# Minibinder design review: a cyclin-dependent kinase regulatory subunit

The target is the cyclin-dependent kinase regulatory subunit from Ceraceosorus.

Target sequence: MAARAQPRAGGAAAGAAAGQQAAQAQAAQAQARRERAAEPTWEDYVNRIHYSDHYSDDEWQYRHVIIPKGMLKQLPKEYFDSEEPEVLRILKENEWRSIGIQQSMGWVHYEVHAPEPHILLFRRPKPAA

Starting minibinder: MREEFRRLWRELREALDRDDEEAFSRAMAEAEALLKDPGYRRHARIILGIWADRYRRKRRARQ

Predicted starting complex, target first:
């Protein structure tokens, strides 16, 4: 049953069939590489962090930072509230910097938004006039 | 208190999802009115900040 061995479909034909099989193998390998590359690394998560524009009142400047939900799922358990484990606790500066949030000095994580725990709420004192 | 903010959050989400600018503006105006009440001010500010950002981002994505 040489047709299953398929040397024939690629005779002179065999050179063309071998080239076709090599091309298909390379496409499959490229597909597998694309699928592996599509899996987010931590660096990919950090690059997808969204930093809002600032907003303010008389005393404080505010901003929120939205981390990818996949990042939230991989945070250390100790960053979560002990009684509501799907909700972050208030993080100290070294803690939220350690997950990859990059912003200037003075920002304080001041409030937890439990319905969407991947949104971190920051504020800092306004500059003196 | 928690229930009122959950309602506003849901209304804003639904209005933005269906591009209902009038419903979105009404819910944002309700949140703005709550800034005048010290008991609600902090949460009203959070709603206004997050949803203004979301609105601008959705508008920008349409460009």
């Amino acid at each position: 049953m040489a047709a299953r061995a398929q040397p024939r479909a690629g005779g002179a034909a065999a050179g063309a069939a071998a080239g076709q099989q090599a091309a298909q193998a390379q496409a499959a390998q490229a597909q597998a590489r694309r699928e592996r590359a599509a899996e987010p690394t931590w660096e990919d998560y950090v690059n997808r962090i969204h930093y809002s524009d600032h907003y303010s009142d008389d005393e404080w400047q505010y901003r929120h930072v939205i981390i990818p939900k996949g990042m939230l799922k991989q945070l250390p358990k100790e960053y979560f509230d002990s009684e509501e484990p799907e909700v972050l606790r208030i993080l100290k500066e070294n803690e939220w910097r350690s997950i990859g949030i990059q912003q200037s000095m003075g920002w304080v994580h001041y409030e937890v938004h439990a319905p969407e725990p991947h949104i971190l709420l920051f504020r800092r004192p306004k500059p003196a006039a | 208190m928690r229930e009122e903010f959950r309602r506003l959050w849901r209304e804003l989400r639904e209005a933005l999802d269906r591009d209902d600018e009038e419903a979105f503006s009404r819910a944002m105006a309700e949140a703005e009115a709550l800034l005048k009440d010290p008991g609600y001010r902090r949460h009203a500010r959070i709603i206004l900040g997050i949803w203004a950002d979301r609105y601008r981002r959705k508008r920008r994505a349409r460009q």

All structures and binding outcomes described here are computed, not measured.

## 1. Trp9→His and Leu16→Ile

In the binder's first helix, Trp9 rests against target His113 and Glu116 and hydrogen-bonds to the latter, while Leu16 makes no lasting target contact. The variant ranks better than the start and becomes the baseline. His9 only grazes those two residues, but binder Ile50 now reaches target His113. The smaller ring may let the third helix settle closer, though neither substitution is tested alone.

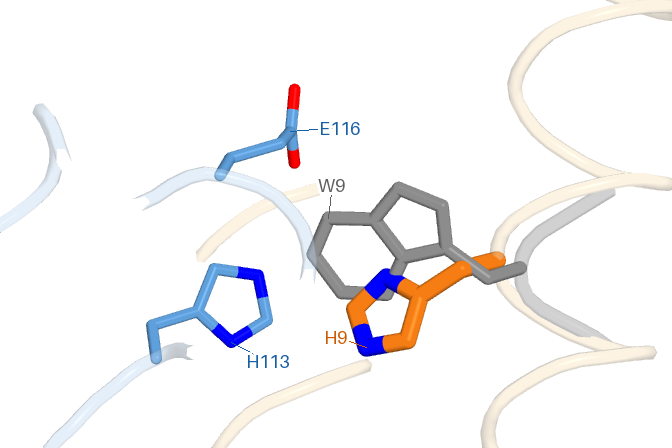
Trp9→His beside target His113 and Glu116, with the old side chain gray, the new one orange and target residues blue. These views use one predicted model apiece and draw its polar contacts as dashes; the text counts only contacts that most of the models share.

## 2. Ile46→Val, Trp51→Gln and Asp53→Tyr

In the binder's third helix, Ile46 contacts target Glu111 and Leu121, Trp51 has no steady partner, and Asp53 hydrogen-bonds to target His50 and His64. This variant ranks far worse, and its placement on the target is uncertain. One plausible cause is that bulky tyrosine cannot reproduce the carboxylate's bonds to both histidines.

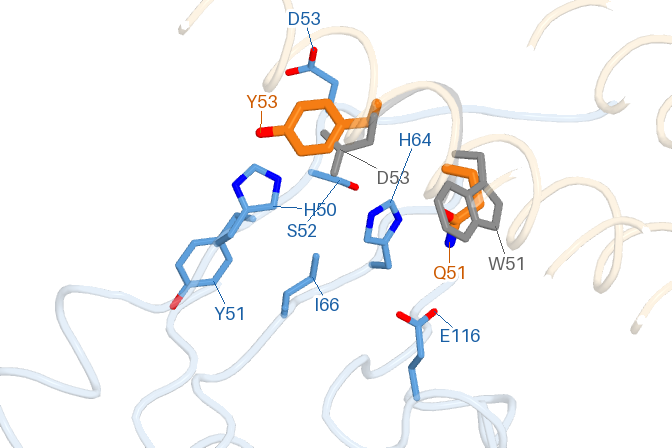
Asp53→Tyr and Trp51→Gln laid onto the baseline pose, with target His50, Ser52, His64 and Glu116.

## 3. His43→Gln and Gly49→Ala

Binder His43 lightly brushes target Glu111, and binder Gly49, further along the third helix, just reaches target Tyr55 and His64. The pair ranks better and is carried forward. Gln43 has no steady target contact, Ala49 sits against target Tyr55, and binder Arg45 gains a hydrogen bond to target Tyr62. Binder Arg42 loses its bond to the backbone of target Tyr110. Alanine's methyl group may fill a small gap while stabilizing the helix, although Gln43 could also contribute.

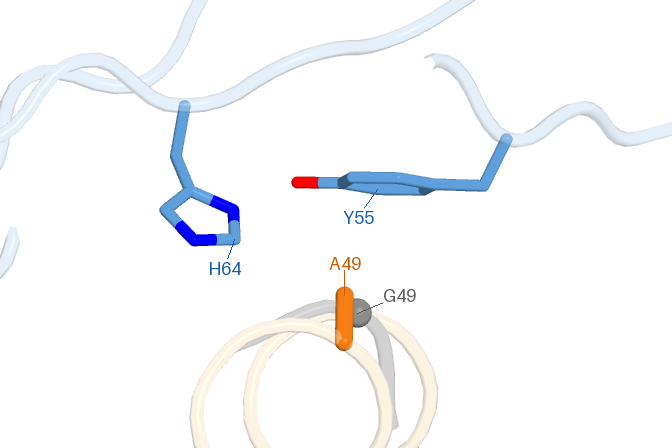
Gly49→Ala with target Tyr55 and His64.

## 4. Gln43→His and Ala52→Ser

Neither third-helix residue consistently touches the target in the baseline. The result ranks worse. His43 again brushes target Glu111, and Ser52 finds no partner. Binder Arg45 loses its contact with target Tyr55 and its hydrogen bond to target Tyr62, while binder His9 loses contact with target Glu116. Together with variant 3, this hints that glutamine at 43 indirectly helps position Arg45, but serine's lower helix propensity could also matter.

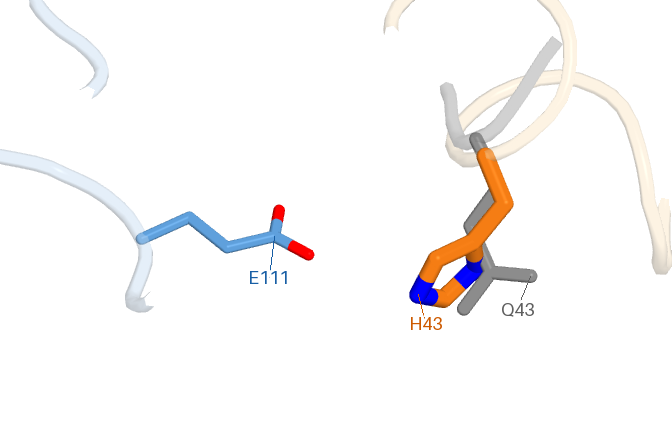
Gln43→His near target Glu111.

## 5. Ile46→Trp and Arg57→Ser

Binder Ile46 lies against target Leu121, and binder Arg57, late in the third helix, against target His50. Replacing both gives a design that ranks far worse. Trp46 still meets Leu121, but Ser57 falls short of the target, and binder Arg45 loses its hydrogen bond to target Tyr62. The large indole may disturb its neighbor while the short serine leaves His50 uncovered.

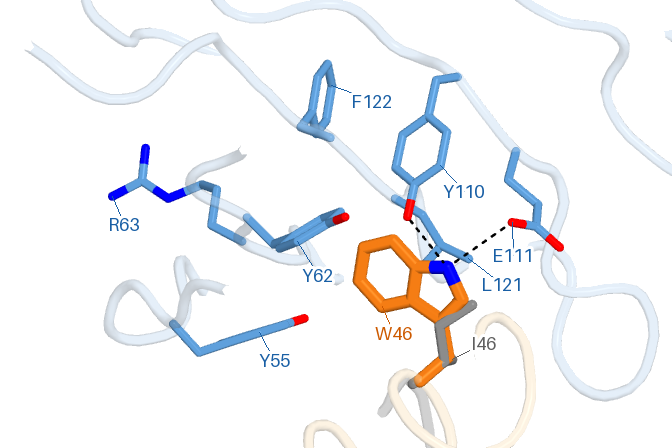
Ile46→Trp among target Tyr55, Tyr62, Glu111 and Leu121.

## 6. Arg45→Asn and Arg56→Tyr

Binder Arg45 forms a salt bridge with target Asp57, lies along target Tyr55 and Tyr62, and hydrogen-bonds to Tyr62. Binder Arg56 only skims target Asp53. The variant ranks far worse and has no reliable bound arrangement. Asparagine lacks arginine's reach and charge, making it the likelier cause, though the two effects are not separated.

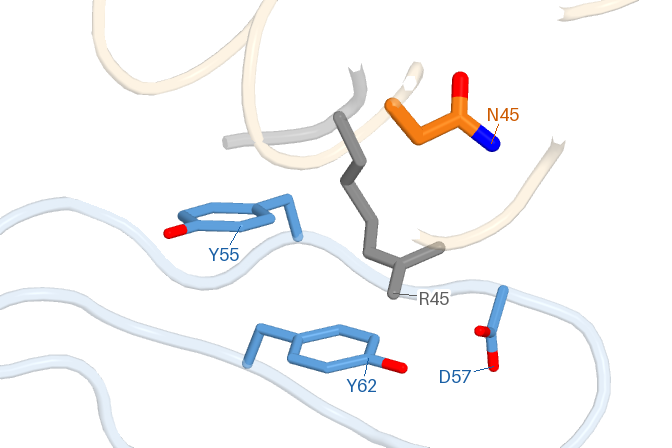
Arg45→Asn with target Tyr55, Asp57 and Tyr62.

## 7. Ala27→Leu, Ile47→Val and Trp51→Ser

Ala27 is in the binder's second helix and Ile47 and Trp51 are in its third, all without steady target contact. The combination ranks better, so all three substitutions enter the baseline. The new residues also stay off the target, while binder His9 shifts from target Glu116 to His113. The contacts do not explain the gain, which may come from how the binder's helices fit together.

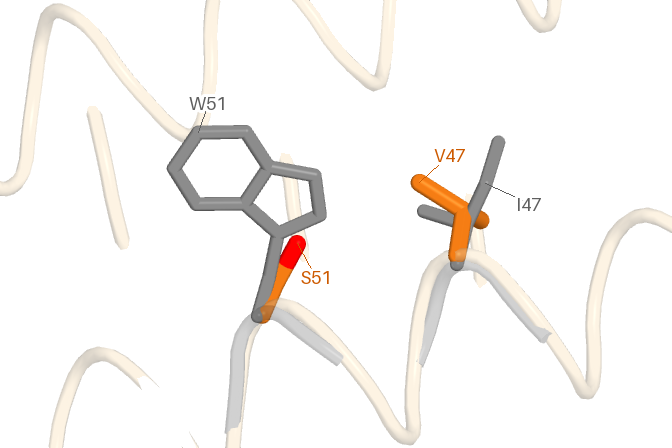
Trp51→Ser and Ile47→Val, with no target residue close enough to draw.

## 8. His9→Trp and Arg56→Glu

In this baseline, binder His9 touches target His113 and Pro115, and binder Arg56 forms a salt bridge with target Asp53. With both replaced, the design ranks far worse. Trp9 contacts target His113 and Glu116 but not Pro115, and Glu56 makes no steady contact. The charge reversal removes a salt bridge and may repel the target aspartate; the larger ring at 9 may add to the cost.

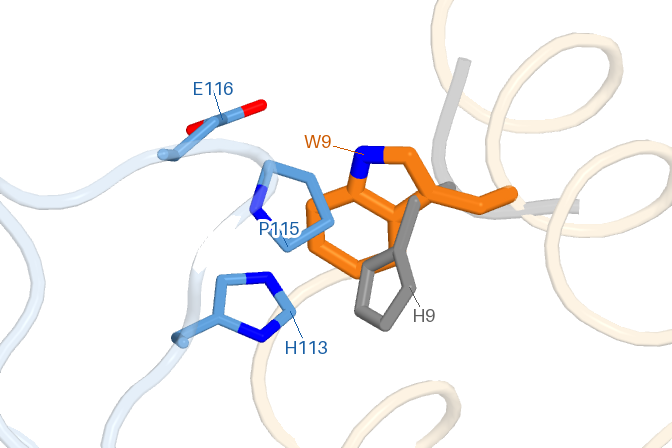
His9→Trp beside target His113, Pro115 and Glu116.

## 9. Ala49→Glu and Asp53→Phe

Binder Ala49 sits on target Tyr55, and binder Asp53 bridges target His50 and His64. This pair ranks far worse, leaving no dependable model of the complex. Phenylalanine cannot replace the hydrogen bonds to the histidines, and glutamate probably brings too much bulk and charge to a space that suits a methyl group.

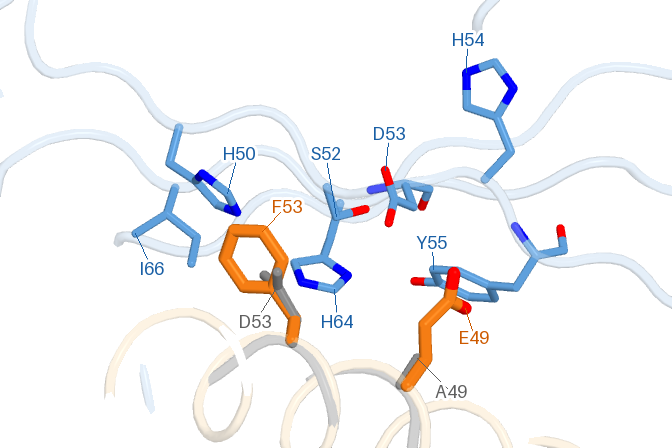
Asp53→Phe and Ala49→Glu laid onto the baseline pose, with target His50, Tyr55 and His64.

## 10. Arg45→Asn and Asp53→Ala

Binder Arg45 engages target Tyr55, Asp57 and Tyr62, while binder Asp53, two turns along, bonds to target His50 and His64. The variant ranks far worse than the baseline and cannot be placed with confidence. Shortening both side chains and removing their charges likely releases two polar anchors at once.

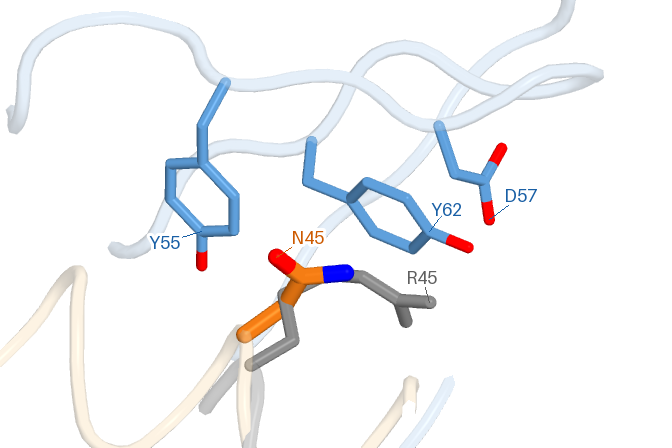
Arg45→Asn near target Tyr55, Asp57 and Tyr62.

## 11. Ala49→Leu and Arg57→Leu

Binder Ala49 and Arg57 contact target Tyr55 and His50, respectively. The double leucine variant ranks far worse, with its binding geometry unresolved. Leucine keeps position 49 nonpolar, so crowding against Tyr55 is a reasonable guess. Losing Arg57, as in variant 5, could equally be responsible.

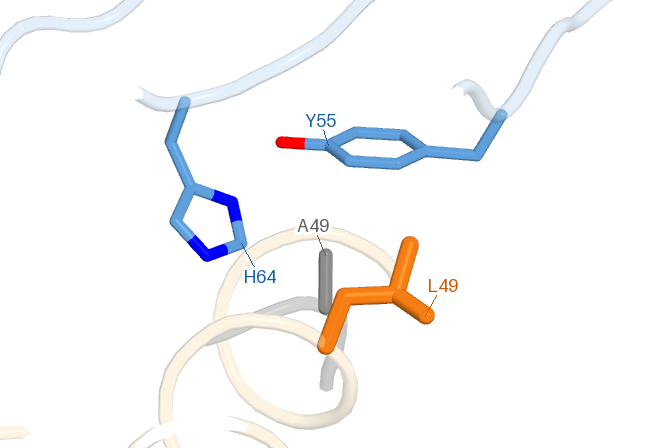
Ala49→Leu with target Tyr55 and His64.

## 12. Arg45→Ser, Ile46→Val and Ala49→Arg

These neighboring binder residues together cover target Tyr55, Asp57, Tyr62 and Leu121. Changing all three produces a variant that ranks far worse. Val46 keeps the Leu121 contact and Arg49 keeps Tyr55, but Ser45 merely grazes Tyr55, without the salt bridge or hydrogen bond. Binder Arg42 now contacts target Tyr62, yet nearby arginines apparently cannot stand in for one at 45.

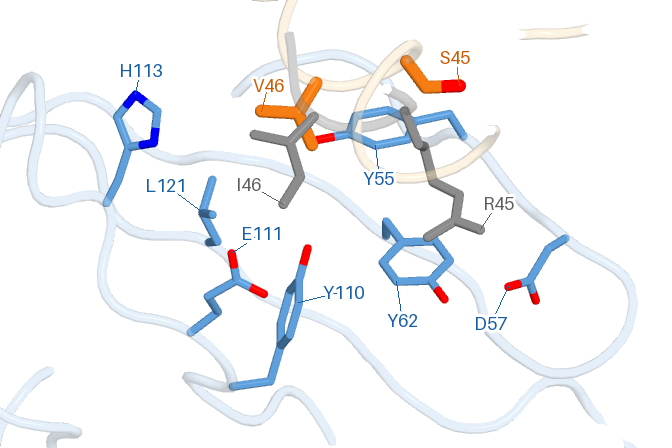
Arg45→Ser and Ile46→Val with target Tyr55, Asp57, Tyr62 and Leu121.

## 13. Arg42→Ser, Arg45→His and Asp53→Ile

Binder Arg42 touches target Tyr110 and pairs with target Glu111, close to the like charge of target Arg123. Binder Arg45 holds the patch around target Asp57, and binder Asp53 holds target His50 and His64. The variant ranks far worse, and no trustworthy pose emerges. Any relief of repulsion near Arg123 is probably outweighed by the loss of salt bridges and hydrogen bonds.

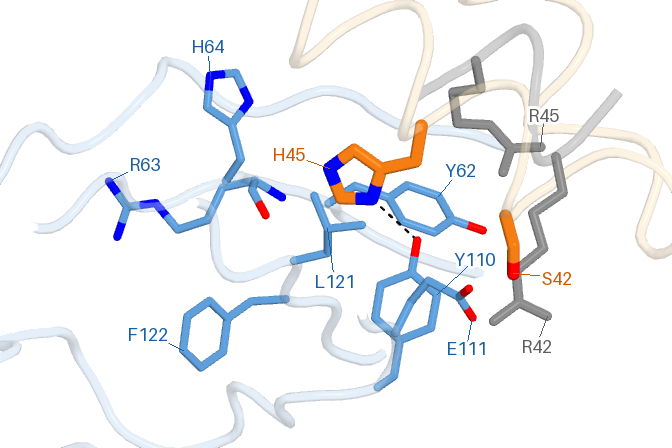
Arg45→His and Arg42→Ser with target Tyr62, Tyr110 and Glu111.

## 14. Arg13→Tyr and Arg45→Tyr

Arg13, in the binder's first helix, forms a salt bridge with target Glu116, as binder Arg45 does with target Asp57. The tyrosine pair ranks far worse. Tyr13 hardly reaches Glu116, and Tyr45 rests on target Ser56 and Asp57. New hydrogen bonds, from binder His9 to target Glu116 and binder Gln43 to target Glu111, seem unable to offset the lost charge pairing. Binder Met1 and His9 also lose their respective contacts with target Pro115 and His113.

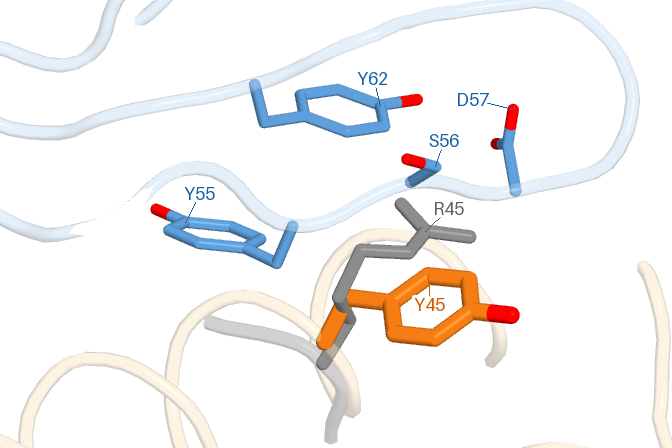
Arg45→Tyr with target Tyr55, Ser56, Asp57 and Tyr62.

## 15. His9→Trp and Arg54→Tyr

Binder His9 lies against target His113 and Pro115, while binder Arg54 makes a salt bridge from the third helix to target Glu116. Against the baseline, this variant ranks far worse. Trp9 contacts His113 and hydrogen-bonds to Glu116, but Tyr54 has no steady partner. Binder Ile50 also loses the His113 contact it gained in variant 1. Both the missing salt bridge and tryptophan's bulk may contribute.

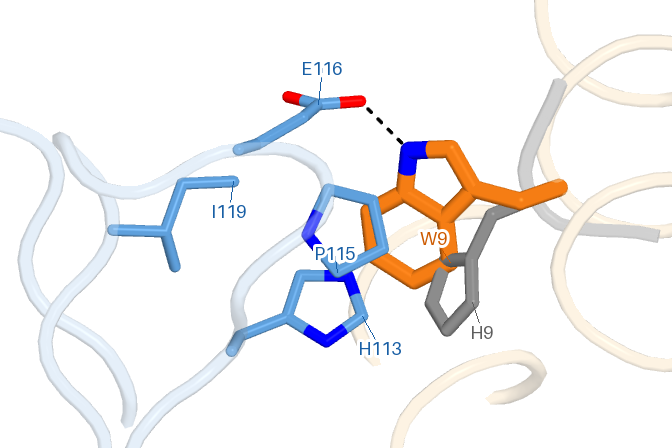
His9→Trp with target His113, Pro115, Glu116 and Ile119.

## 16. Arg45→Lys and Asp53→Glu

Binder Arg45 bonds to target Asp57 and Tyr62, and binder Asp53 to target His50 and His64; both substitutions preserve charge. The variant ranks far worse. Glu53 retains the bonds to both histidines, whereas Lys45 trades all of arginine's contacts for a hydrogen bond to the backbone of target Ser56. This suggests that position 45 needs the flat guanidinium group as well as its charge, although the longer Glu53 may also shift the helix.

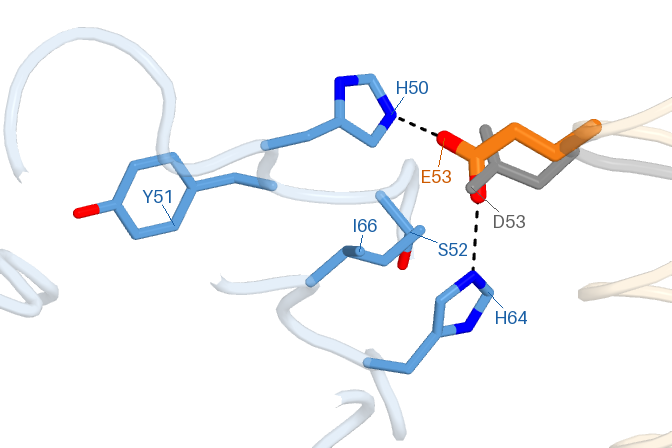
Asp53→Glu with target His50, Ser52 and His64.

## The final design and what the target favors

Variant 7 is the best overall, ranking far better than the start with a confidently predicted interface. It carries Trp9→His, Leu16→Ile, Ala27→Leu, His43→Gln, Ile47→Val, Gly49→Ala and Trp51→Ser.

Final minibinder: MREEFRRLHRELREAIDRDDEEAFSRLMAEAEALLKDPGYRRQARIVLAISADRYRRKRRARQ

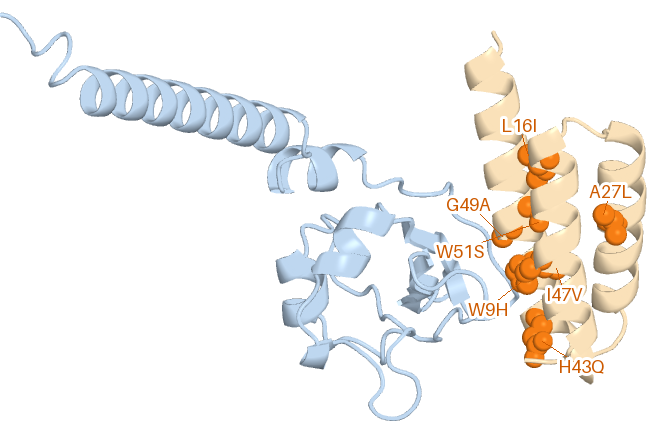
The final complex, with the target pale blue, the binder pale orange and side chains that differ from the start as orange spheres.

The predictions favor a third helix that presents modest nonpolar side chains to the target: binder Ile46 to target Leu121, Ala49 to target Tyr55, and Ile50 to target His64, His113 and Ile119. Two polar anchors flank them. Binder Arg45 serves target Tyr55, Asp57 and Tyr62, and binder Asp53 serves target His50 and His64. Every variant that replaces either ranks far worse, though always alongside other substitutions.

Around this center, the predictions favor keeping the binder's arginines: Arg13 and Arg54 for target Glu116, Arg42 for target Glu111, Arg56 for target Asp53, and Arg57 against target His50. They also lean toward histidine at binder position 9 and glutamine at 43. They argue against tryptophan at 9 or 46, large side chains at 49, nonpolar or aromatic residues at 53, and removing or reversing the positive charges that face the target's acidic loops.